# Mutating a helical minibinder against a Bacteroidota resolvase

The target was a resolvase from Bacteroidota, or possibly one domain of it. Its binding site combined a helical surface with neighbouring loops, and the starting binder was a 66-residue miniprotein that laid two helices across it. All structures and binding changes described here are computational predictions, not experimental observations.

Target sequence: MITILSVDLGVKTGLACWTSAGELLWYRSQNYGSKERLGRAIRSILGQFSEPGLLVLEGGGRISTLWTTIAIRSGWSIETLHAEEWRRNLINPSEWQFTSDLKDLSVSYATIACQWGGQPVAGVLNHNTAEAILTGLWVLVKRGFITKTPWLLPIGYRSK

Starting binder: MFSLEELVEMAEQLKKLEEQVVSNMLSVIKNAPGKSDTKEAVKNLRNILKIFKGAFDRLLDEMEKA

Predicted structure:
């Protein structure tokens, strides 16, 4: 069983921790404030795991590099992807017309995913957390750890 | 085109999704008297219902092709 820690990078960072068995262990949102504080936070987060897993980063730049550098030193594997990858594969395109619709829909899809993964949702998920949850779920699909989504979109092979 | 076994699996997943819809609806109802932002919670629930309807319609469409 492999730990998948997905990170939605930004000013406010979303985190979701999945297992390769499809369990969502926890999720949260944090604002780190500075590069120095971020570095300490990353080491603290990764230090909570008894063994390294897969770190999934949505986004780039210097924040991504800091996560990658620290994670590799701790023995973690890294995968980077763009949000469009999970959006295109998890969210039904007929359900949205504007980017703002997609943001709200992502929260709703993540609510379903969170509960499917075994975690309760109180109120409405923070959108950074929602995106981290969906990023992790997509990696579970992409790597073949799960073969179906909770909402019945076909997983895996899609012909032209 | 999906096999009979695949259609049954889709129906079982749809049943599980329906249970999630009901659970979310109950949660919104139970928290409505509190301090929660009811408008945002109802919007989230409407989207969840839309996702469920989409999944249900997809299964029905596949059944018609069989």
């Amino acid at each position: 069983m492999i730990t998948i820690l997905s990170v939605d990078l930004g000013v406010k960072t979303g985190l979701a921790c999945w297992t390769s068995a499809g369990e969502l262990l926890w999720y949260r949102s944090q604002n780190y404030g500075s590069k120095e504080r971020l570095g300490r936070a990353i080491r603290s987060i990764l230090g909570q795991f008894s063994e390294p897993g897969l770190l999934v980063l949505e986004g780039g730049g210097r924040i991504s590099t800091l996560w990658t550098t620290i994670a590799i030193r701790s023995g973690w594997s890294i995968e980077t992807l763009h949000a469009e990858e999970w959006r295109r594969n998890l969210i039904n395109p007929s359900e949205w017309q504007f980017t703002s619709d997609l943001k709200d829909l992502s929260v709703s899809y993540a609510t379903i995913a969170c509960q499917w993964g075994g975690q309760p949702v109180a109120g409405v998920l923070n959108h950074n957390t929602a995106e981290a949850i969906l990023t992790g779920l997509w990696v579970l699909v992409k790597r073949g750890f799960i073969t179906k989504t909770p909402w019945l979109l076909p997983i895996g092979y899609r012909s032209k | 085109m999906f096999s009979l076994e695949e259609l049954v699996e889709m129906a079982e997943q749809l049943k599980k999704l329906e249970e999630q819809v009901v659970s979310n609806m109950l949660s919104v109802i139970k928290n409505a008297p509190g301090k929660s932002d009811t408008k945002e919670a109802v919007k989230n629930l409407r989207n969840i219902l839309k996702i469920f309807k989409g999944a249900f319609d997809r299964l029905l469409d596949e059944m018609e092709k069989a």

The helical part of the site included target Glu95, Asp104, Ser108, Thr111, Ile112, Gln115 and Trp116, and the loops supplied Pro120 to Val124 and Lys148 to Leu153. Throughout, residues numbered 66 or below belong to the binder, and higher numbers to the target. Each mutant was built on and compared with the template, the best design up to that point.

## Glu18Gln

In the Glu18Gln mutant, predicted recognition of the target was better than in the starting design. Neither side chain at this helix 1 position made a steady target contact, and binder Gln13 lost its hydrogen bond to the Thr149 backbone, so the contacts did not explain the gain. This mutant became the template.

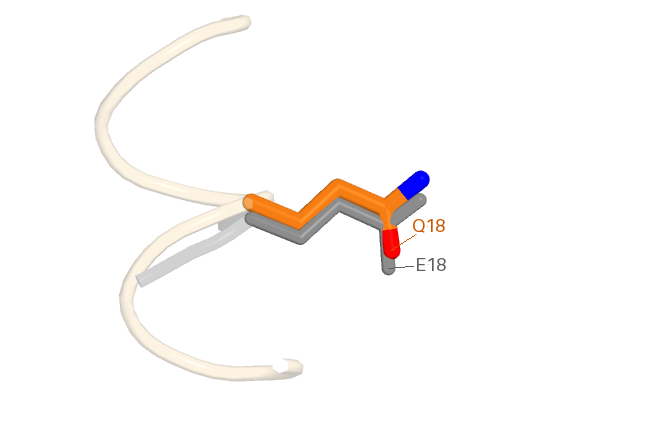
Glu18Gln, with no target residue near enough to draw; close-ups show the old side chain in gray, the new in orange and target residues in blue. In every panel, a dashed line is a polar contact in that particular model; a bond that most other predictions lack is treated as absent in the text.

## Gly54Ser

The Gly54Ser change was predicted to hurt binding. Glycine in helix 2 had no steady partner, and serine only grazed target Asn92 and Glu95, while binder Gln20 lost its hydrogen bond to Gln115. In this pose, the added hydroxyl seemed to earn nothing. The template was kept.

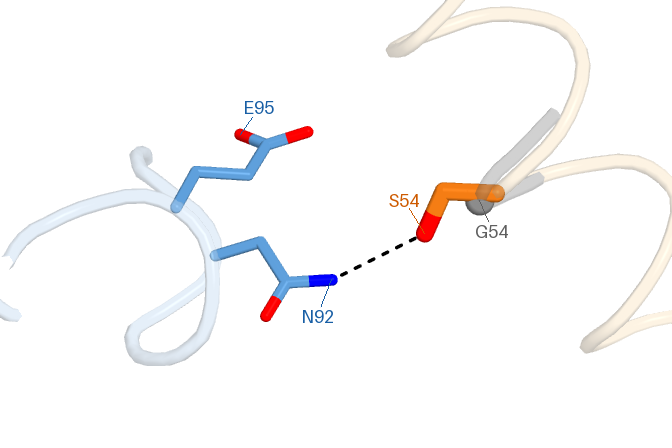
Gly54Ser beside target Asn92 and Glu95.

## Gln20Leu/Lys43Tyr/Asn44Ser

The Gln20Leu/Lys43Tyr/Asn44Ser mutant was expected to be much less able to bind. In helix 1, Leu20 rested against target Gln115 but could not reproduce glutamine's hydrogen bonds to it and to the Ile112 backbone. In helix 2, Tyr43 touched Asp104 without lysine's salt bridge, and the shorter Ser44 gave up hydrogen bonding to Ser108, as did unchanged Asn47. These combined polar losses probably drove the decline, and the mutant was dropped.

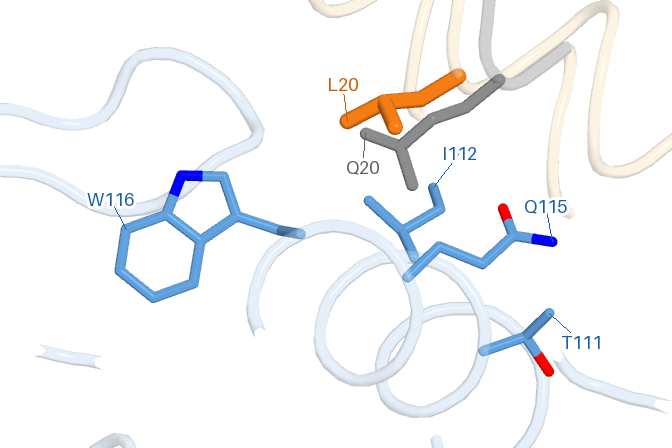
Gln20Leu among target Thr111, Ile112, Gln115 and Trp116.

## Pro33Lys

Next came Pro33Lys, which weakened predicted binding. Neither residue in this binder loop contacted the target steadily, but Leu17 lost its contact with target Trp151. Proline restricts the backbone and may have helped hold the helices in position. It was retained.

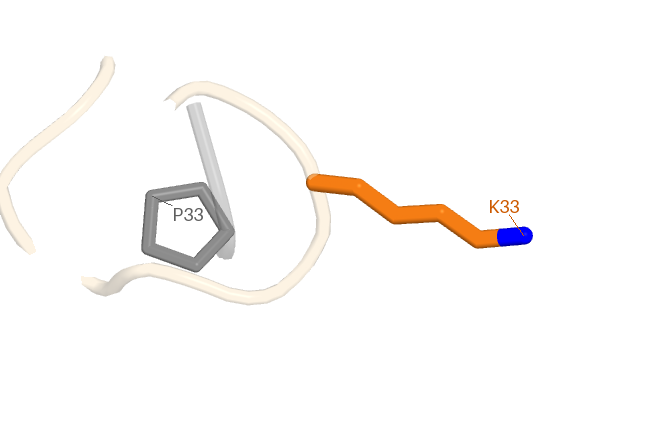
Pro33Lys, with no target residue close enough to show.

## Asn24Val

For Asn24Val, the computed verdict was destabilizing for binding. In helix 1, a hydrogen bond to target Gln115 gave way to nonpolar contact with Thr111. Binder Gln20 lost its hydrogen bonds too, and new contacts from Gln20 to Trp116 and from Asn31 to the Ala122 backbone apparently did not compensate. Asparagine stayed.

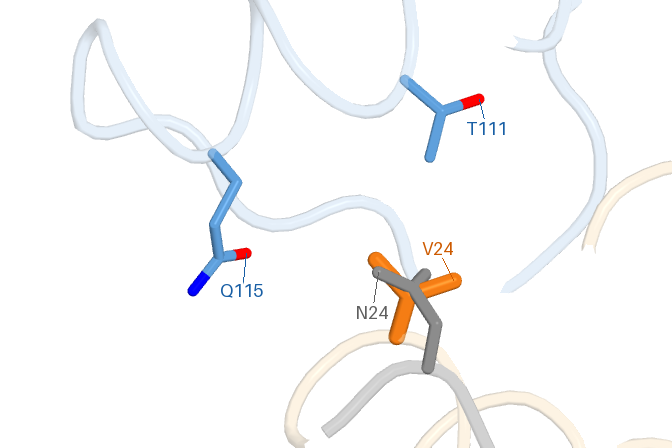
Asn24Val near target Thr111 and Gln115.

## Glu40Lys/Gly54Ser/Glu62Gln

In the Glu40Lys/Gly54Ser/Glu62Gln mutant, modelled recognition was greatly improved over the template. All three positions lay in helix 2. Glu40 had sat near the like-charged target Asp104, and lysine removed that likely repulsion while only brushing Val124. Ser54 now hydrogen-bonded to Glu95, and position 62 remained out of contact.

The pose shifted, with binder Leu17 leaving Trp151 for Gln115, Trp116 and Pro150. Since Gly54Ser alone had been unfavorable, its effect seemed to depend on context, and no single mutation could be credited. All three were carried into the new template.

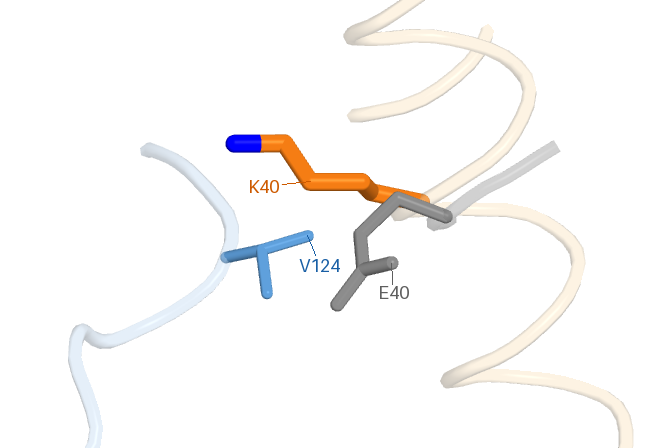
Glu40Lys next to target Val124.

## Leu14Val

The Leu14Val change was predicted to hurt binding badly. From helix 1, leucine had nestled against target Trp151 and Leu152, whereas the shorter valine scarcely reached Leu152. Binder Met10 and Leu17 also lost contacts, suggesting that the fit at position 14 supported its neighbours. Leucine was kept.

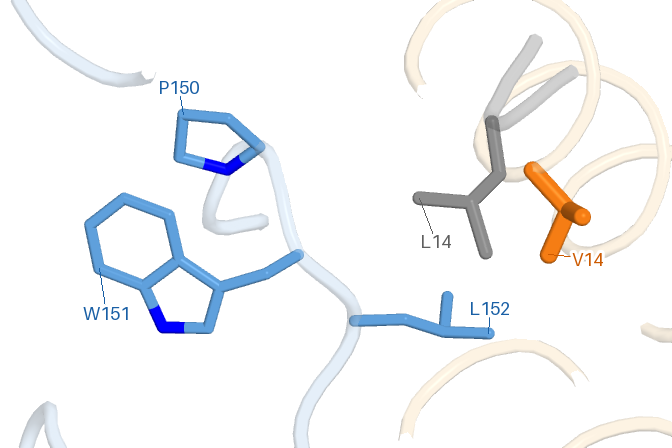
Leu14Val against target Pro150, Trp151 and Leu152.

## Leu17Phe/Lys43Glu/Ile51Ser

Leu17Phe/Lys43Glu/Ile51Ser was expected to leave the binder far less able to bind. The complex could not be modelled reliably, so the new contacts were unknown. Phenylalanine may have crowded the Leu17 site, glutamate would put a negative charge near Asp104, and serine would remove the hydrophobic bulk that Ile51 had set against Leu105, Ser108, Tyr109 and Ile112. None was adopted.

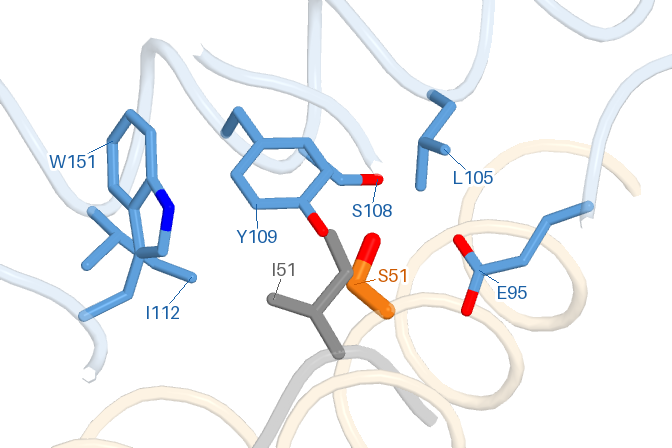
Ile51Ser with target Glu95, Leu105, Ser108, Tyr109, Ile112 and Trp151.

## Phe2Ile/Leu17Ala/Val28Asp

Turning to Phe2Ile/Leu17Ala/Val28Asp, predicted binding fell sharply. Ala17 kept none of leucine's contacts. Further along helix 1, Asp28 exchanged valine's packing against target Val121 and Gly123 for a hydrogen bond to the Gly123 backbone. Ile2, in the N-terminal loop, newly reached Pro154. Lost hydrophobic coverage along helix 1 was the likeliest cause, and the template stood.

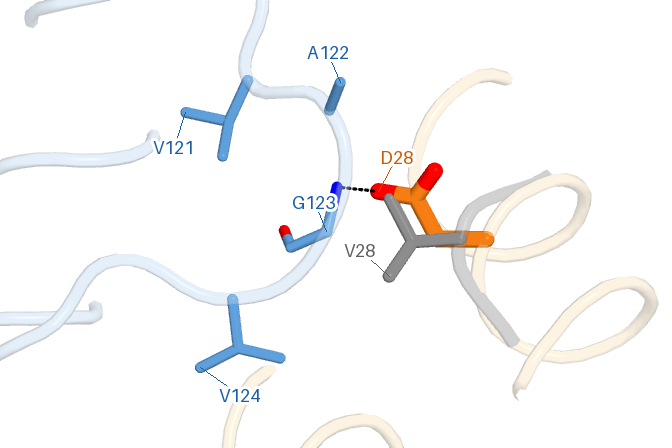
Val28Asp beside the target loop of Val121, Ala122, Gly123 and Val124.

## Leu17Ile/Val28Ala/Ile48Thr

The computed verdict on Leu17Ile/Val28Ala/Ile48Thr was destabilizing for binding. Ile17 held target Gln115 and Trp116 but lost Ile112 and Pro150, and Ala28 kept only Gly123. In helix 2, Thr48 retained Ile112 but not Ser108 or Thr111. Each replacement covered less of the target, which plausibly added up to a looser fit. The mutant was set aside.

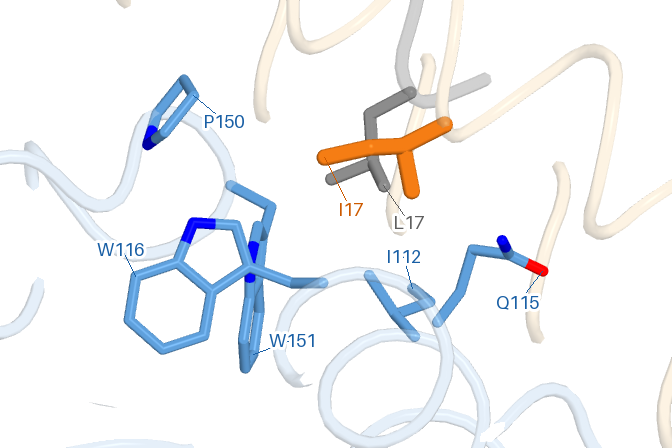
Leu17Ile among target Ile112, Gln115, Trp116, Pro150 and Trp151.

## Val21Thr/Met25Glu/Ser54Gly

In the Val21Thr/Met25Glu/Ser54Gly mutant, predicted recognition was about equal to the template's. In helix 1, Thr21 kept valine's contact with target Ile112 but not Gln115, and Glu25 lay against Thr111 as methionine had. Gly54 gave up the hydrogen bond to Glu95, which therefore seemed dispensable in this combination. The template did not change.

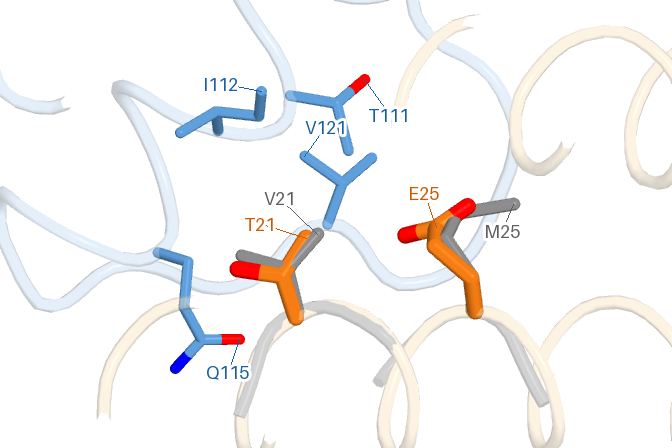
Val21Thr and Met25Glu with target Thr111, Ile112, Gln115 and Val121.

## Leu14Met/Met25Tyr/Val28Arg

The Leu14Met/Met25Tyr/Val28Arg change was predicted to hurt binding severely. Met14 held target Trp151 but lost Leu152, Tyr25 stayed on Thr111, and Arg28 made only glancing contact with Val121. Binder Asn44 also lost its hydrogen bonds to Ser108 and Thr111. The larger side chains may have disturbed the seating of both helices, and none was kept.

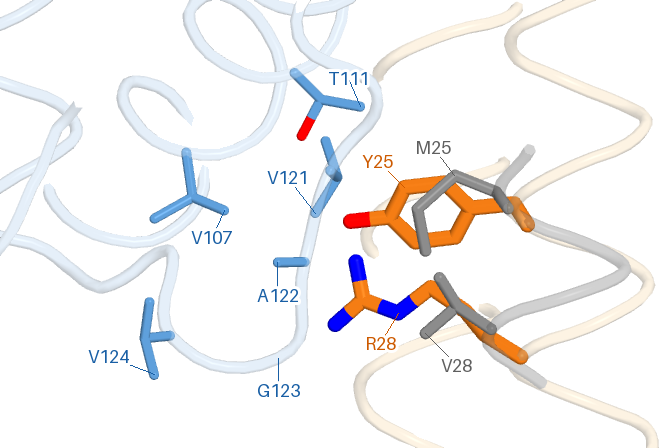
Val28Arg and Met25Tyr near target Val107, Thr111 and Val121 to Val124.

## Ile48His

The Ile48His mutant was expected to be about as able to bind as the template. Histidine preserved isoleucine's contacts with target Ser108, Thr111 and Ile112 and added a hydrogen bond to the Ser108 backbone, though binder Asn44 lost its bond to Thr111. A polar residue thus seemed acceptable if it filled the space. Isoleucine remained.

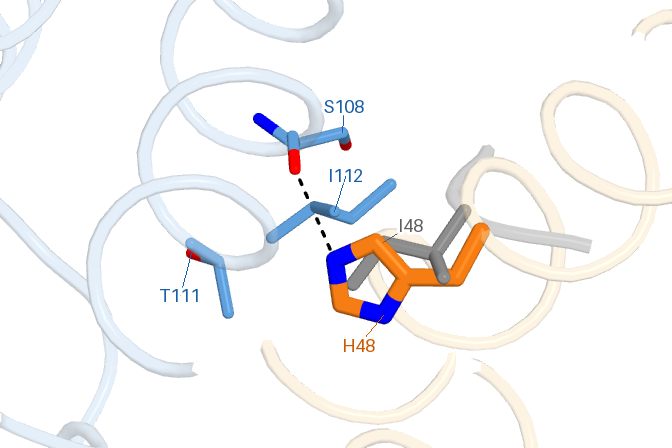
Ile48His against target Ser108, Thr111 and Ile112.

## Ser54Ala

Next was Ser54Ala, which greatly weakened predicted binding. Alanine could not hydrogen-bond to target Glu95, and binder Leu17, Val21 and Asn24 each lost a contact. The missing bond was probably not the whole explanation, because glycine had been tolerated alongside other mutations. A methyl group with no polar partner may have been less welcome than no side chain. Serine stayed.

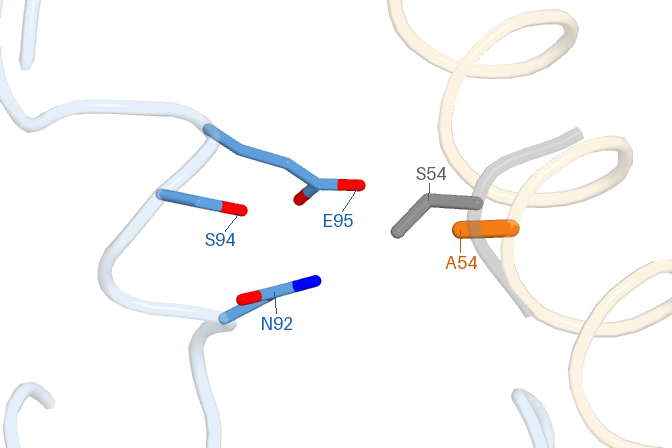
Ser54Ala near target Asn92, Ser94 and Glu95.

## Phe2Tyr/Val21Leu/Ile51Leu

For Phe2Tyr/Val21Leu/Ile51Leu, the computed verdict was strongly destabilizing for binding. Tyr2 reached target Pro154, Leu21 lost valine's contacts, and Leu51 traded Leu105 for Glu95. The pose shifted, and binder Leu17 left Gln115 and Trp116. A new salt bridge from binder Glu9 to Lys148 did not rescue it. Side-chain shape at positions 21 and 51 may have mattered as much as hydrophobicity. The mutant was dropped.

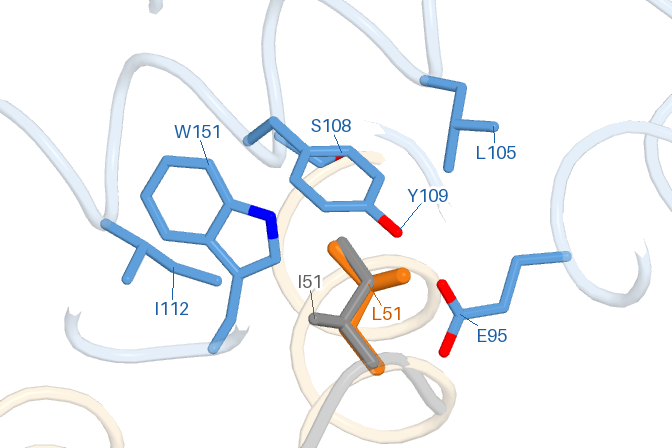
Ile51Leu with target Glu95, Leu105, Ser108, Tyr109, Ile112 and Trp151.

## Ala41Lys

In the Ala41Lys mutant, modelled recognition was far poorer than in the template. Alanine in helix 2 had just skimmed target Val124, and lysine only skimmed Gly123 and Val124. The pose moved, however, and binder Leu17 returned to Trp151 at the expense of Gln115, Trp116 and Pro150. The long side chain may not have fitted the template's pose, so alanine was kept.

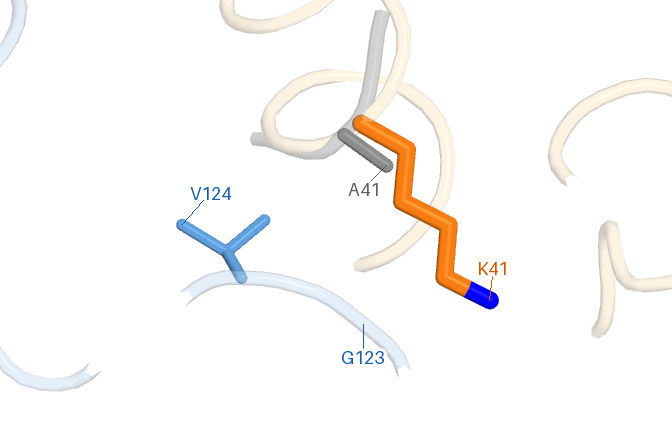
Ala41Lys beside target Gly123 and Val124.

## Phe2Lys/Met10Ala/Gln20Glu

The Phe2Lys/Met10Ala/Gln20Glu change was predicted to be roughly neutral for binding. Position 2 stayed out of contact, and Glu20 leaned on target Gln115 as glutamine had. Ala10, in helix 1, lost Lys148 and only grazed Leu152, suggesting that methionine's contacts were peripheral. The template was retained.

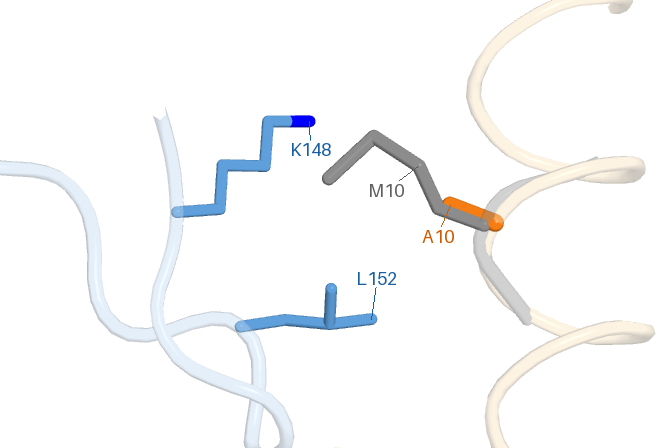
Met10Ala near target Lys148 and Leu152.

## Lys50Phe

Lys50Phe was expected to leave the binder about as able to bind. From helix 2, lysine had only brushed target Glu95 and Phe98, while phenylalanine made fuller contact with both. The aromatic contact may have been offset by losing a positive charge near Glu95. Lysine remained.

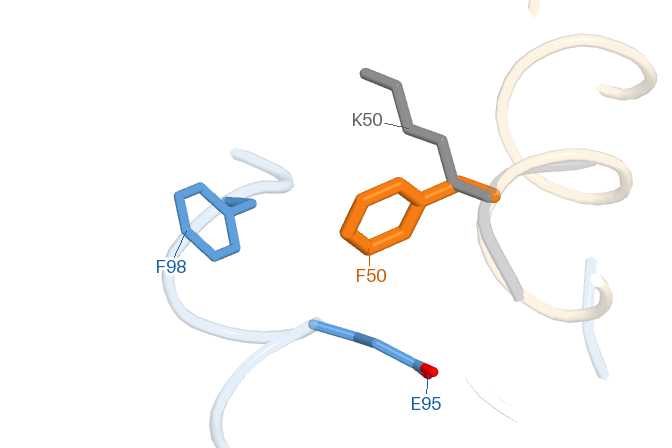
Lys50Phe against target Glu95 and Phe98.

## Phe2Tyr/Met10His/Met25Leu

With Phe2Tyr/Met10His/Met25Leu, predicted binding was essentially unchanged. Tyr2 gained contact with target Leu152, His10 kept Leu152 but lost Lys148, and Leu25 took methionine's place against Thr111. These positions again appeared permissive, and the template stood.

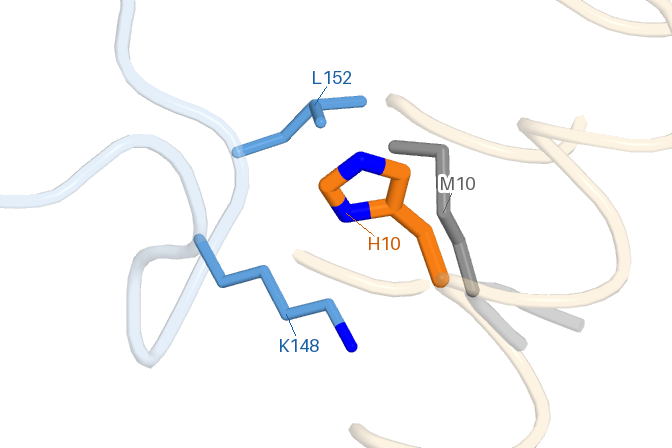
Met10His beside target Lys148 and Leu152.

## The final design and what the target wants

The best design was Glu18Gln/Glu40Lys/Gly54Ser/Glu62Gln. It was predicted to bind far better than the starting design, and its interface was modelled with confidence.

Final binder: MFSLEELVEMAEQLKKLQEQVVSNMLSVIKNAPGKSDTKKAVKNLRNILKIFKSAFDRLLDQMEKA

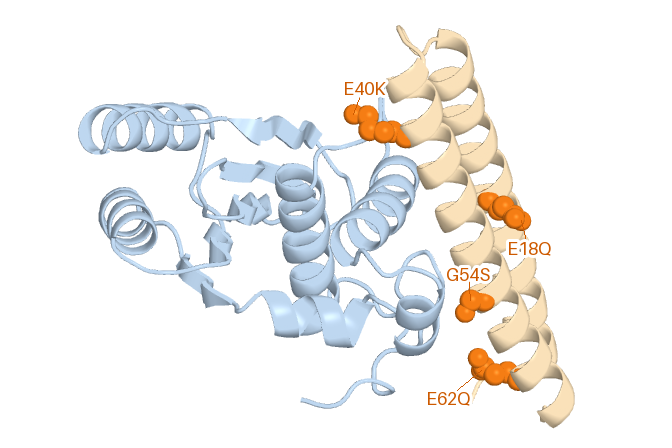
The final complex, with the target in pale blue, the binder in pale orange and side chains that differ from the start as orange spheres.

The predictions favored closely fitted hydrophobic side chains along helix 1: Leu14 against target Trp151 and Leu152, Leu17 among Ile112, Gln115, Trp116 and Pro150, and Val28 against Val121 and Gly123. Target Ile112 was also covered by binder Val21, Ile48, Ile51 and Phe52. Position 48 accepted histidine, and position 21 accepted the valine-shaped threonine. Of these positions, only 14 and 48 were mutated alone, so the other preferences were less certain.

Around this core, the predictions favored polar partners: Asn24 for the target's Val121 backbone, Asn44 for Ser108 and Thr111, Lys43 for Asp104, and Ser54 for Glu95 once the pose allowed that bond. Binder Arg58 also bonded to the Trp151 backbone but was never varied. Positions 2, 10, 25 and 50 tolerated varied chemistry.

The predictions argued against shortening or reshaping the core leucines, a long side chain at position 41, alanine at 54 and lysine in place of Pro33. Less directly, they disfavored charge at position 28 and acidic binder residues near target Asp104.